# Designing a nanobody against ribosome-binding factor A

The site on ribosome-binding factor A from Pseudomonadota mixes greasy and charged surfaces. Its helices carry leucines and an isoleucine among lysine and arginine side chains, while the neighboring strands place acidic and basic groups close together. A binder has to cover the nonpolar patches without burying charges that have no partner.

Target sequence: MPREFSRALRVGEQIHRELAVLIRTELKDPGVGMITLGDVEVSRDLAYARVYFTVLGDDAARTASESALRRASGFLRRELGRRMRLRIVPELRFVYDDSQAHGDRLDALIAKALRQDRERHSED

Starting nanobody: EVQLVESGGGQVETGGSLRLSCQASGSISSFTWIAWFRQRPGKEREFVATINIRSGILTYGSSVKGRFTISRDNAKSTVYLQMNSLKPEDTAVYYCYADYFDFSSWGQGTQVTVSS

All structures and binding effects described here are computed, and none has been tested experimentally. Residues are numbered sequentially along each chain, not by an antibody scheme. Each trial mutates the working design, the best so far, and is compared with it.

## Trial 1: Ser30Phe and Trp33Glu

Predicted binding is weaker with these CDR1 mutations. Phe30 keeps serine's contact with target Phe5 and also reaches Leu9. Trp33, however, lies across the target's His102, Arg105, Leu106 and Leu109, and glutamate retains only Leu109. Losing that broad ring is the likelier cause, although the mutations are not separated. Neither is kept.

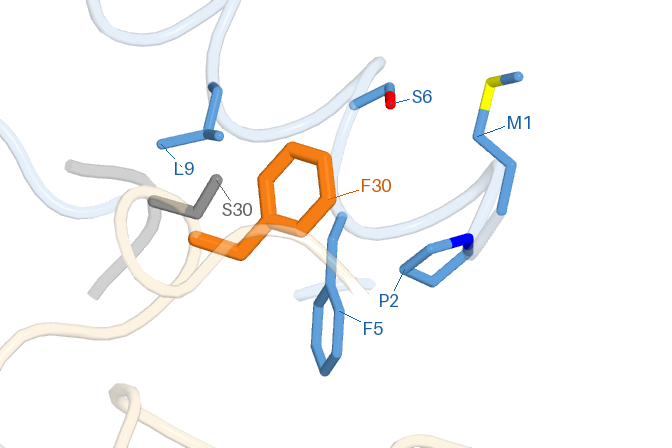
Ser30Phe near target Phe5 and Leu9, with the old side chain in gray, the new one in orange and target residues in blue. Here and below, any dashes link polar atoms that lie close in one sampled model; a bond that most other predictions lack is treated as absent in the text.

## Trial 2: Asn52Ser and Asp99Glu

Computed binding goes up. In CDR2, Asn52 only grazes target Asp39, His102 and Arg105, and serine grazes just His102. In CDR3, Glu99 preserves the salt bridge to target Lys112 and the packing on Leu109. Elsewhere, binder Phe103 trades target Pro2 for Glu4 and Ala8, while binder Asp102 loses its salt bridge to target Arg44. These shifts offer no clear explanation for the gain. Both mutations enter the working design.

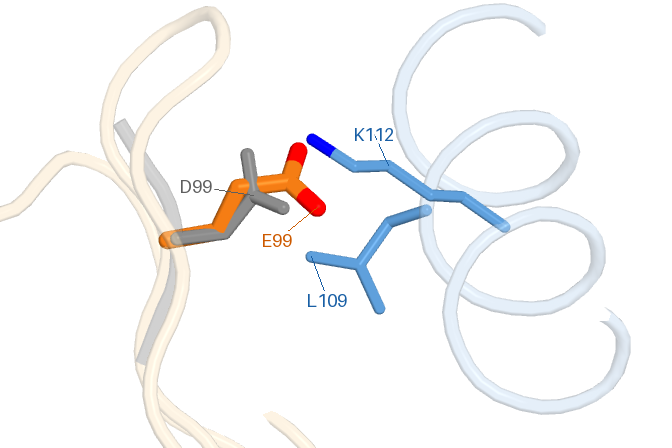
Asp99Glu beside target Leu109 and Lys112.

## Trial 3: Ser52His

This single mutation makes predicted binding stronger. Where serine hardly reaches the target, histidine hydrogen-bonds to its Asp39 and packs against its His102. Binder Arg54 also gains contact with target Gly38. The imidazole probably suits this gap because it offers both a hydrogen-bond donor and a flat packing face. His52 is carried forward.

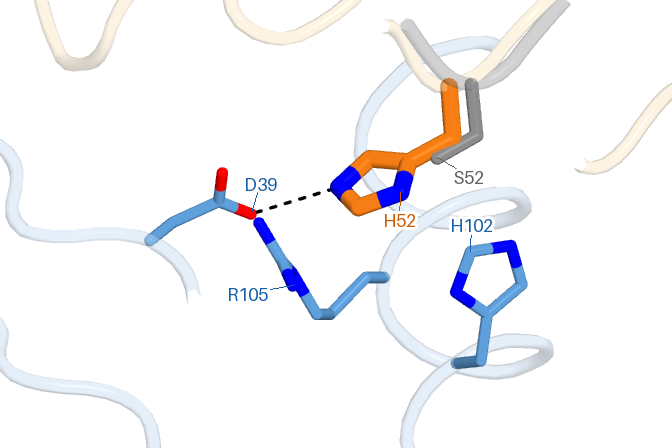
Ser52His among target Asp39, His102 and Arg105.

## Trial 4: Asp102Gly and Ser104Leu

Computed binding falls sharply, and the complex cannot be modeled reliably. In the working design's CDR3, Asp102 packs on target Ser43 and Arg44 and hydrogen-bonds with Arg44, while Ser104 hydrogen-bonds to target Gln116. Neither replacement has a polar side chain, which may explain the loss. Both are discarded.

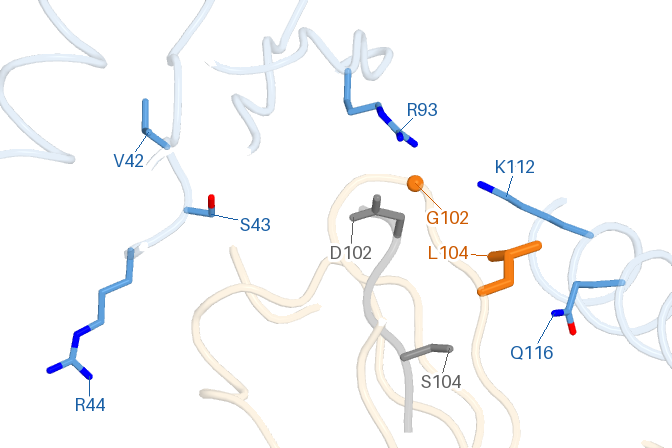
Asp102Gly and Ser104Leu with target Ser43, Arg44 and Gln116.

## Trial 5: Thr32Asn, Thr50Tyr, Thr59Asn and Tyr100Met

Predicted binding is much weaker, with no dependable binding geometry. Before mutation, Thr32 hydrogen-bonds to target Glu41, and Thr50 and Thr59 rest on target Leu106. Tyr100 packs on the target's Phe5, Leu9 and Glu41 and hydrogen-bonds to its backbone at Ala8 and Val42. All three CDRs change at once, so no single cause can be assigned. The working design stands.

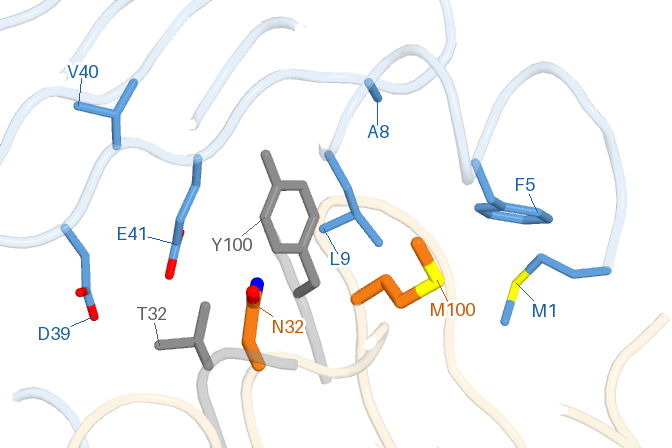
Tyr100Met and Thr32Asn near target Phe5, Ala8, Leu9 and Glu41.

## Trial 6: Gly26Val, Trp33Leu, Phe101Leu and Asp102Asn

Computed binding drops steeply, and the nanobody's placement becomes uncertain. Gly26 only brushes target Met1, but the other positions are well engaged. Trp33 covers the helix around target Leu106, Phe101 lies on the target's Glu41, Val42, Ser43, Tyr48 and Arg50, and Asp102 holds target Arg44. Shrinking both aromatics and neutralizing the aspartate could each contribute. None is adopted.

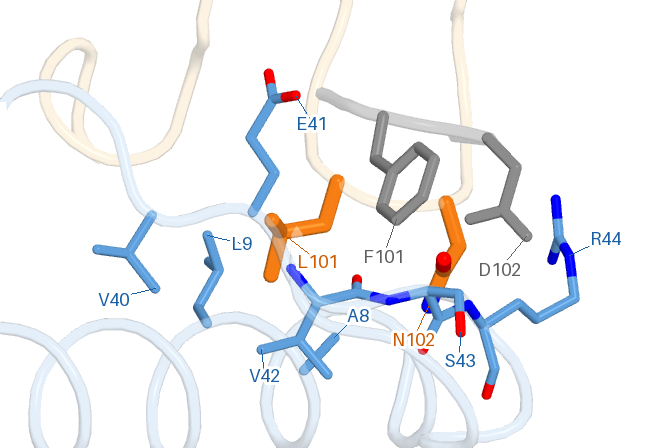
Phe101Leu and Asp102Asn near target Glu41, Val42, Ser43 and Arg44, with the variant laid onto the earlier design's pose.

## Trial 7: Glu99Lys and Tyr100Met

The pair greatly weakens predicted binding. Lys99 still packs on target Leu109 but replaces the salt bridge to Lys112 with a like charge. Met100 keeps only target Leu9, giving up tyrosine's other packing and its hydrogen bonds to the target backbone. Binder Ser30 and Phe31 also lose target Phe5. Either mutation could account for the decline, and both are dropped.

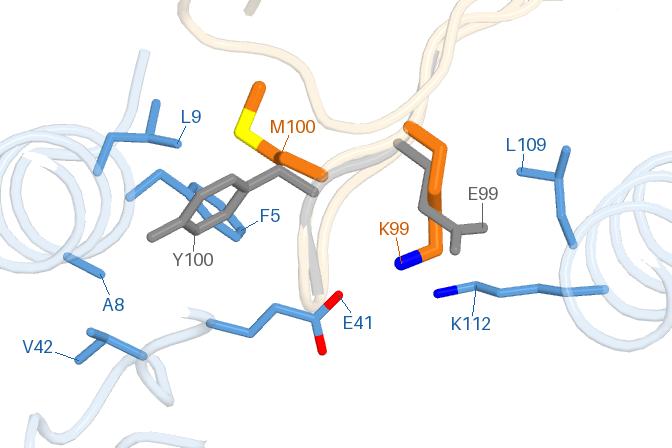
Tyr100Met and Glu99Lys with target Phe5, Leu9, Val42, Leu109 and Lys112.

## Trial 8: Asp102Val

On its own, this mutation sends computed binding far down. Valine still touches target Arg44 but loses the hydrogen bonds and the contact with Ser43. CDR1 suffers too, as Ser30 and Phe31 leave target Phe5 and Thr32 loses its hydrogen bond to target Glu41. The aspartate's polar contacts appear to position more than its own loop, so Asp102 stays.

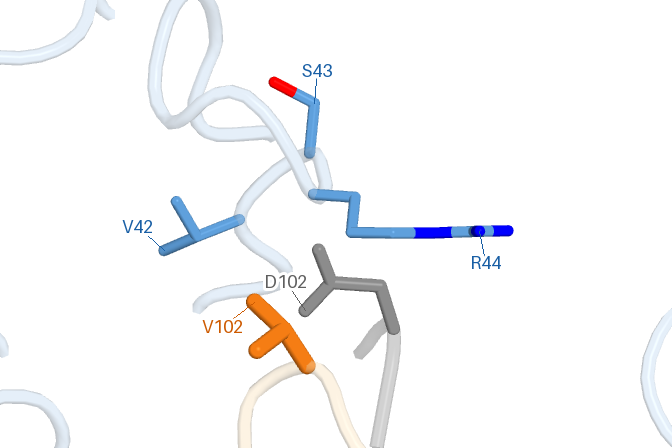
Asp102Val beside target Val42, Ser43 and Arg44, with the old binder laid onto the new pose.

## Trial 9: Gly56Asp

Predicted binding is essentially unchanged. Neither glycine nor aspartate makes a lasting target contact from this CDR2 position, so the added charge presumably stays in solvent. The working design keeps Gly56.

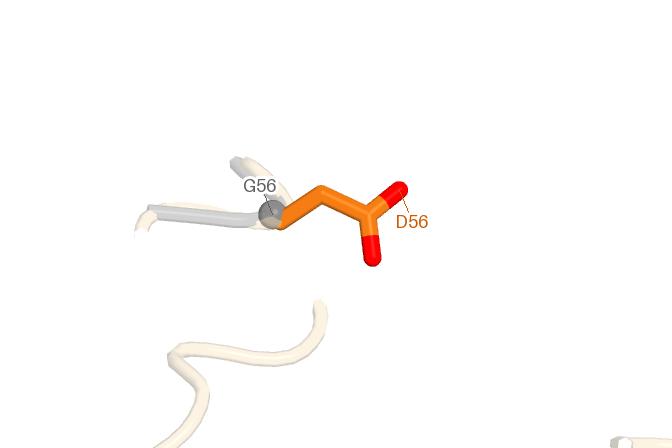
Gly56Asp, with no target residue close enough to be drawn.

## Trial 10: Ser29Leu

Computed binding stays about level. This CDR1 position has no consistent contact with the target before or after, and the extra hydrophobic surface apparently finds nothing to cover. Ser29 remains.

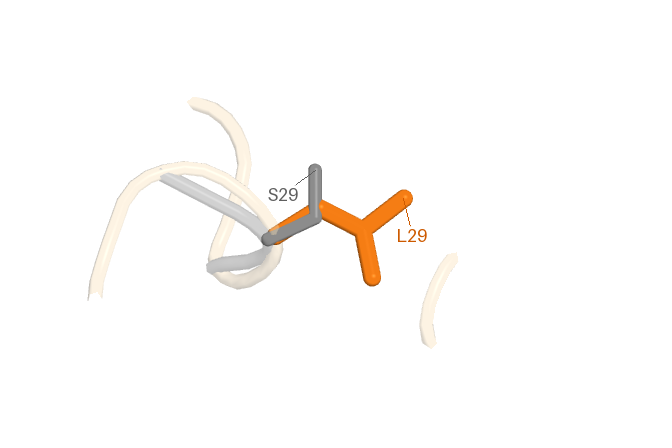
Ser29Leu, which has no target residue near enough to show.

## Trial 11: Tyr97Gly and Phe101Tyr

Predicted binding is far weaker, and no trustworthy complex emerges. Glycine removes the ring that packs on target Leu109 and Ala113. Tyr101 adds a hydroxyl to a ring already fitted against the target's strands, which might crowd it. The effects cannot be separated, and both mutations are set aside.

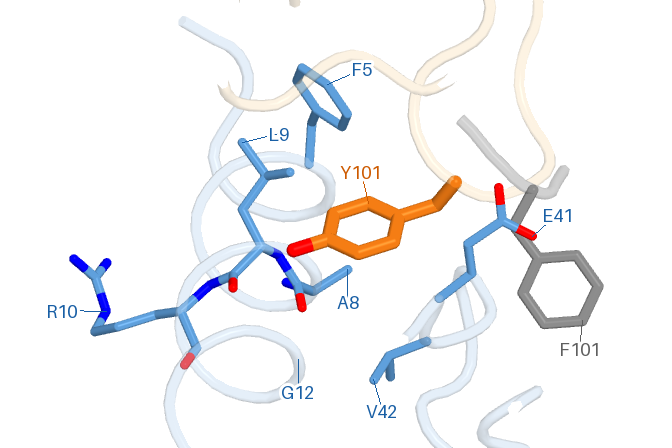
Phe101Tyr near target Glu41 and Val42, with the variant laid onto the earlier design's pose.

## Trial 12: Ile34Val, Gly56Asp, Glu99Asp and Phe103Tyr

Together these raise computed binding. Val34 and Asp56, like their predecessors, make no steady target contact. Asp99 restores the starting residue and keeps the salt bridge to target Lys112. Tyr103 retains target Phe5 and Arg44 while exchanging Glu4 and Ala8 for Pro2. Binder Asp102 regains its salt bridge to target Arg44, and binder Arg54 reaches target His16.

A better-seated CDR3 is plausible, but no mutation can take individual credit, and Gly56Asp is neutral alone. All four join the working design.

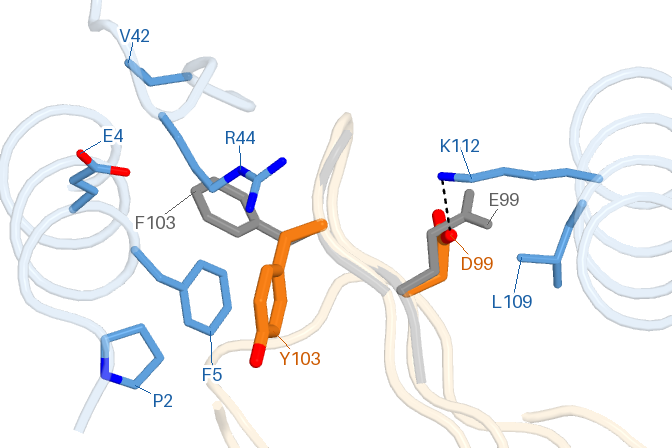
Phe103Tyr and Glu99Asp with target Pro2, Phe5, Arg44, Leu109 and Lys112.

## Trial 13: Ser30Lys

Predicted binding hardly moves. Lysine keeps serine's contact with target Leu9 and adds a salt bridge to Glu13. Such a pair may only repay the cost of shedding water and restraining a flexible side chain. Ser30 is retained.

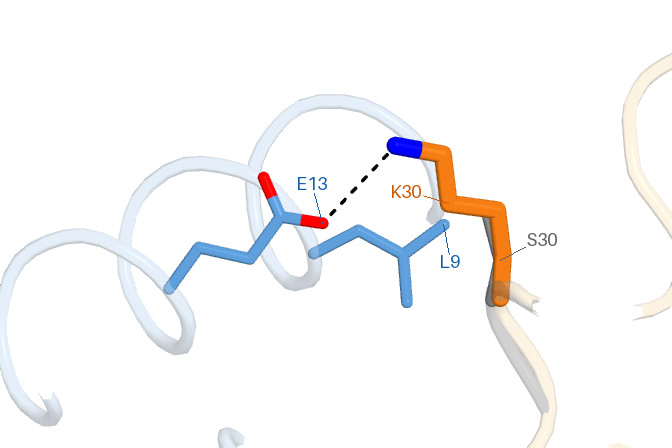
Ser30Lys beside target Leu9 and Glu13.

## Trial 14: Tyr97Glu

Computed binding goes down. Tyrosine packs on target Leu109 and Ala113, whereas glutamate only skims Leu109 and forms no salt bridge with nearby Lys112. This patch of helix seems to need nonpolar cover more than another charge, so Tyr97 stays.

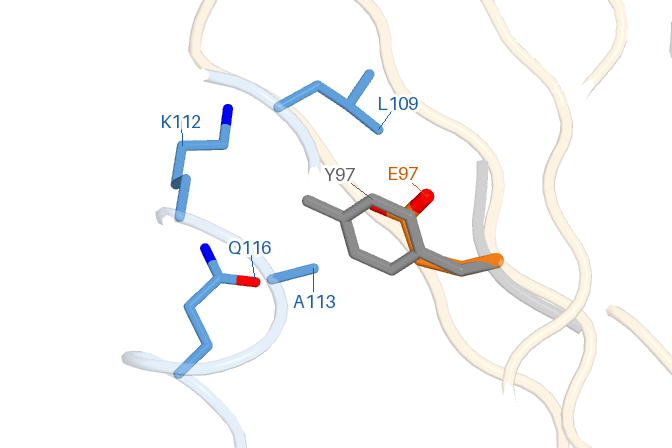
Tyr97Glu facing target Leu109, Lys112 and Ala113.

## Trial 15: Ser30Gly, Ser55Glu, Tyr97Glu and Ser104Glu

Predicted binding weakens greatly. Glu97 again loses the helix packing, and Gly30 nearly lets go of target Leu9. Glu104 keeps the hydrogen bond to target Gln116. Glu55 hydrogen-bonds to target His102 but sits near the target's Asp39 and Asp97, while binder Trp33 and His52 lose their packing on His102. Repulsion and lost packing may compound the cost of Tyr97Glu. The set is rejected.

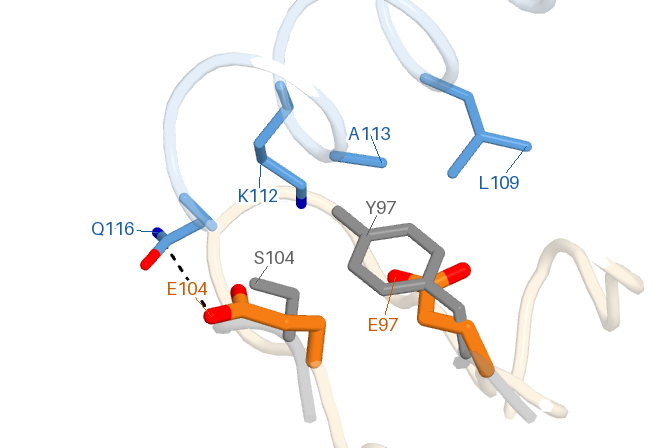
Tyr97Glu and Ser104Glu along target Leu109, Lys112, Ala113 and Gln116.

## Trial 16: Thr32Leu, Thr50Tyr, Phe101Trp and Ser104Ile

A large fall in computed binding follows. Tyr50 extends from target Leu106 to Leu109 and Ile110, and Trp101 keeps phenylalanine's partners. But Leu32 and Ile104 cannot make the side-chain hydrogen bonds to target Glu41 and Gln116. Binder Phe47 also loses target Leu106, and binder Tyr97 loses target Leu109, suggesting that the added bulk displaces existing packing. Nothing is carried forward.

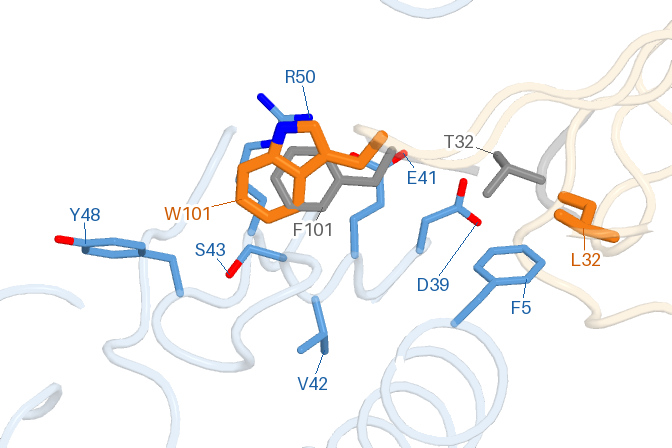
Phe101Trp and Thr32Leu near target Glu41, Val42, Tyr48 and Arg50.

## Trial 17: Tyr100Ala, Phe101Gln, Asp102Gln and Tyr103Asn

Predicted binding is much weaker with this stretch of CDR3 replaced. Packing shrinks to target Leu9 for Ala100, target Glu41 for Gln101 and target Phe5 for Asn103. Gln102 loses the hydrogen bonds and salt bridge to target Arg44. The loop probably depends on its rings and its acid together, and the working design keeps them.

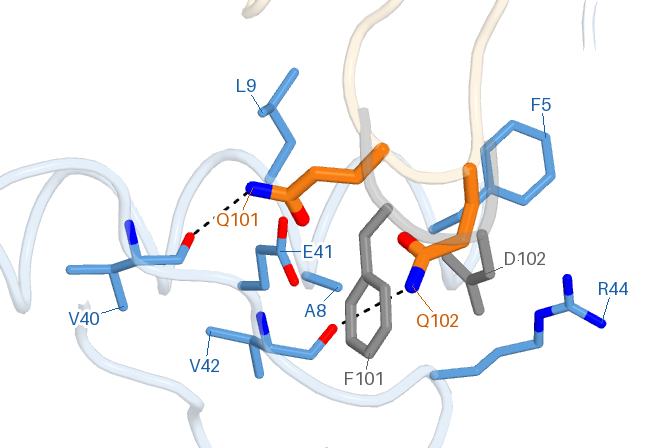
Phe101Gln and Asp102Gln near target Glu41, Val42 and Arg44.

## Trial 18: Thr32Ile and Phe101Met

Computed binding declines steeply. Ile32 still packs on target Glu41 but has no hydroxyl to hydrogen-bond with it. Met101 reaches the same target residues as phenylalanine, although a flexible chain may fit them less well than a flat ring. Either change could be responsible, and neither is kept.

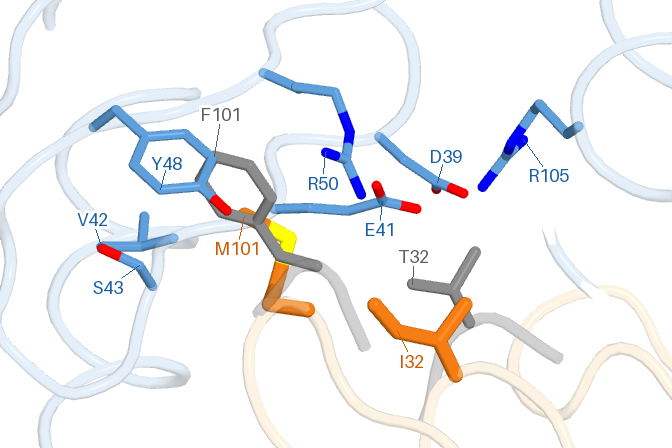
Phe101Met and Thr32Ile beside target Glu41, Val42, Tyr48 and Arg50.

## The resulting design

The best design is the one from trial 12. It differs from the start by Ile34Val, Asn52His, Gly56Asp and Phe103Tyr. Its predicted binding is far stronger than the starting nanobody's, and its interface is modeled with confidence.

Final sequence: EVQLVESGGGQVETGGSLRLSCQASGSISSFTWVAWFRQRPGKEREFVATIHIRSDILTYGSSVKGRFTISRDNAKSTVYLQMNSLKPEDTAVYYCYADYFDYSSWGQGTQVTVSS

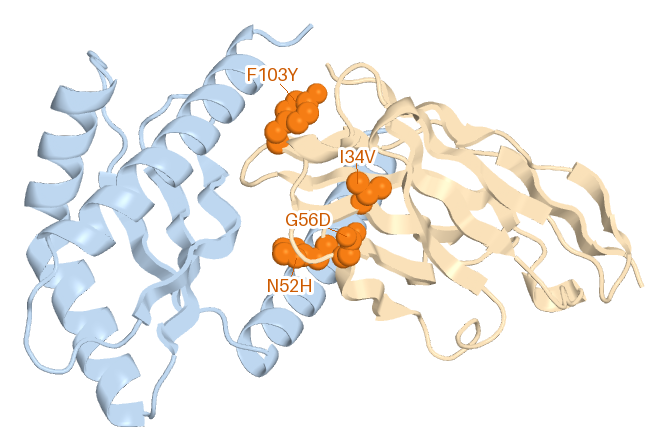
The final complex, with the target in pale blue, the binder in pale orange and side chains that differ from the start as orange spheres.

## What this target wants from a binder

The predictions favor aromatic cover for the target helix bearing Leu106, Leu109, Ile110 and Ala113. Binder Trp33 and Tyr97 supply it, along with framework Phe37 and Phe47, which are never varied. Tyr97 has the most direct support.

In CDR3, the models favor aspartate at 102 to hold target Arg44, and an acid of either length at 99 to pair with target Lys112. Tyr100, Phe101 and an aromatic at 103 span the target's Phe5 region and its strands, though the evidence for these rings comes from combined mutations.

Hydrogen-bonding side chains suit the polar positions. Histidine at 52, facing target Asp39 and His102, gives the only predicted gain traced to a single mutation. Thr32 against target Glu41 and Ser104 against target Gln116 also look worth preserving.

The predictions argue against replacing interface aromatics with small or charged residues, trading hydrogen bonds for hydrophobic bulk, and placing like charges near target Lys112 or Asp39. The single mutations tried at binder positions 29, 30 and 56 leave computed binding about the same, even when one adds a salt bridge.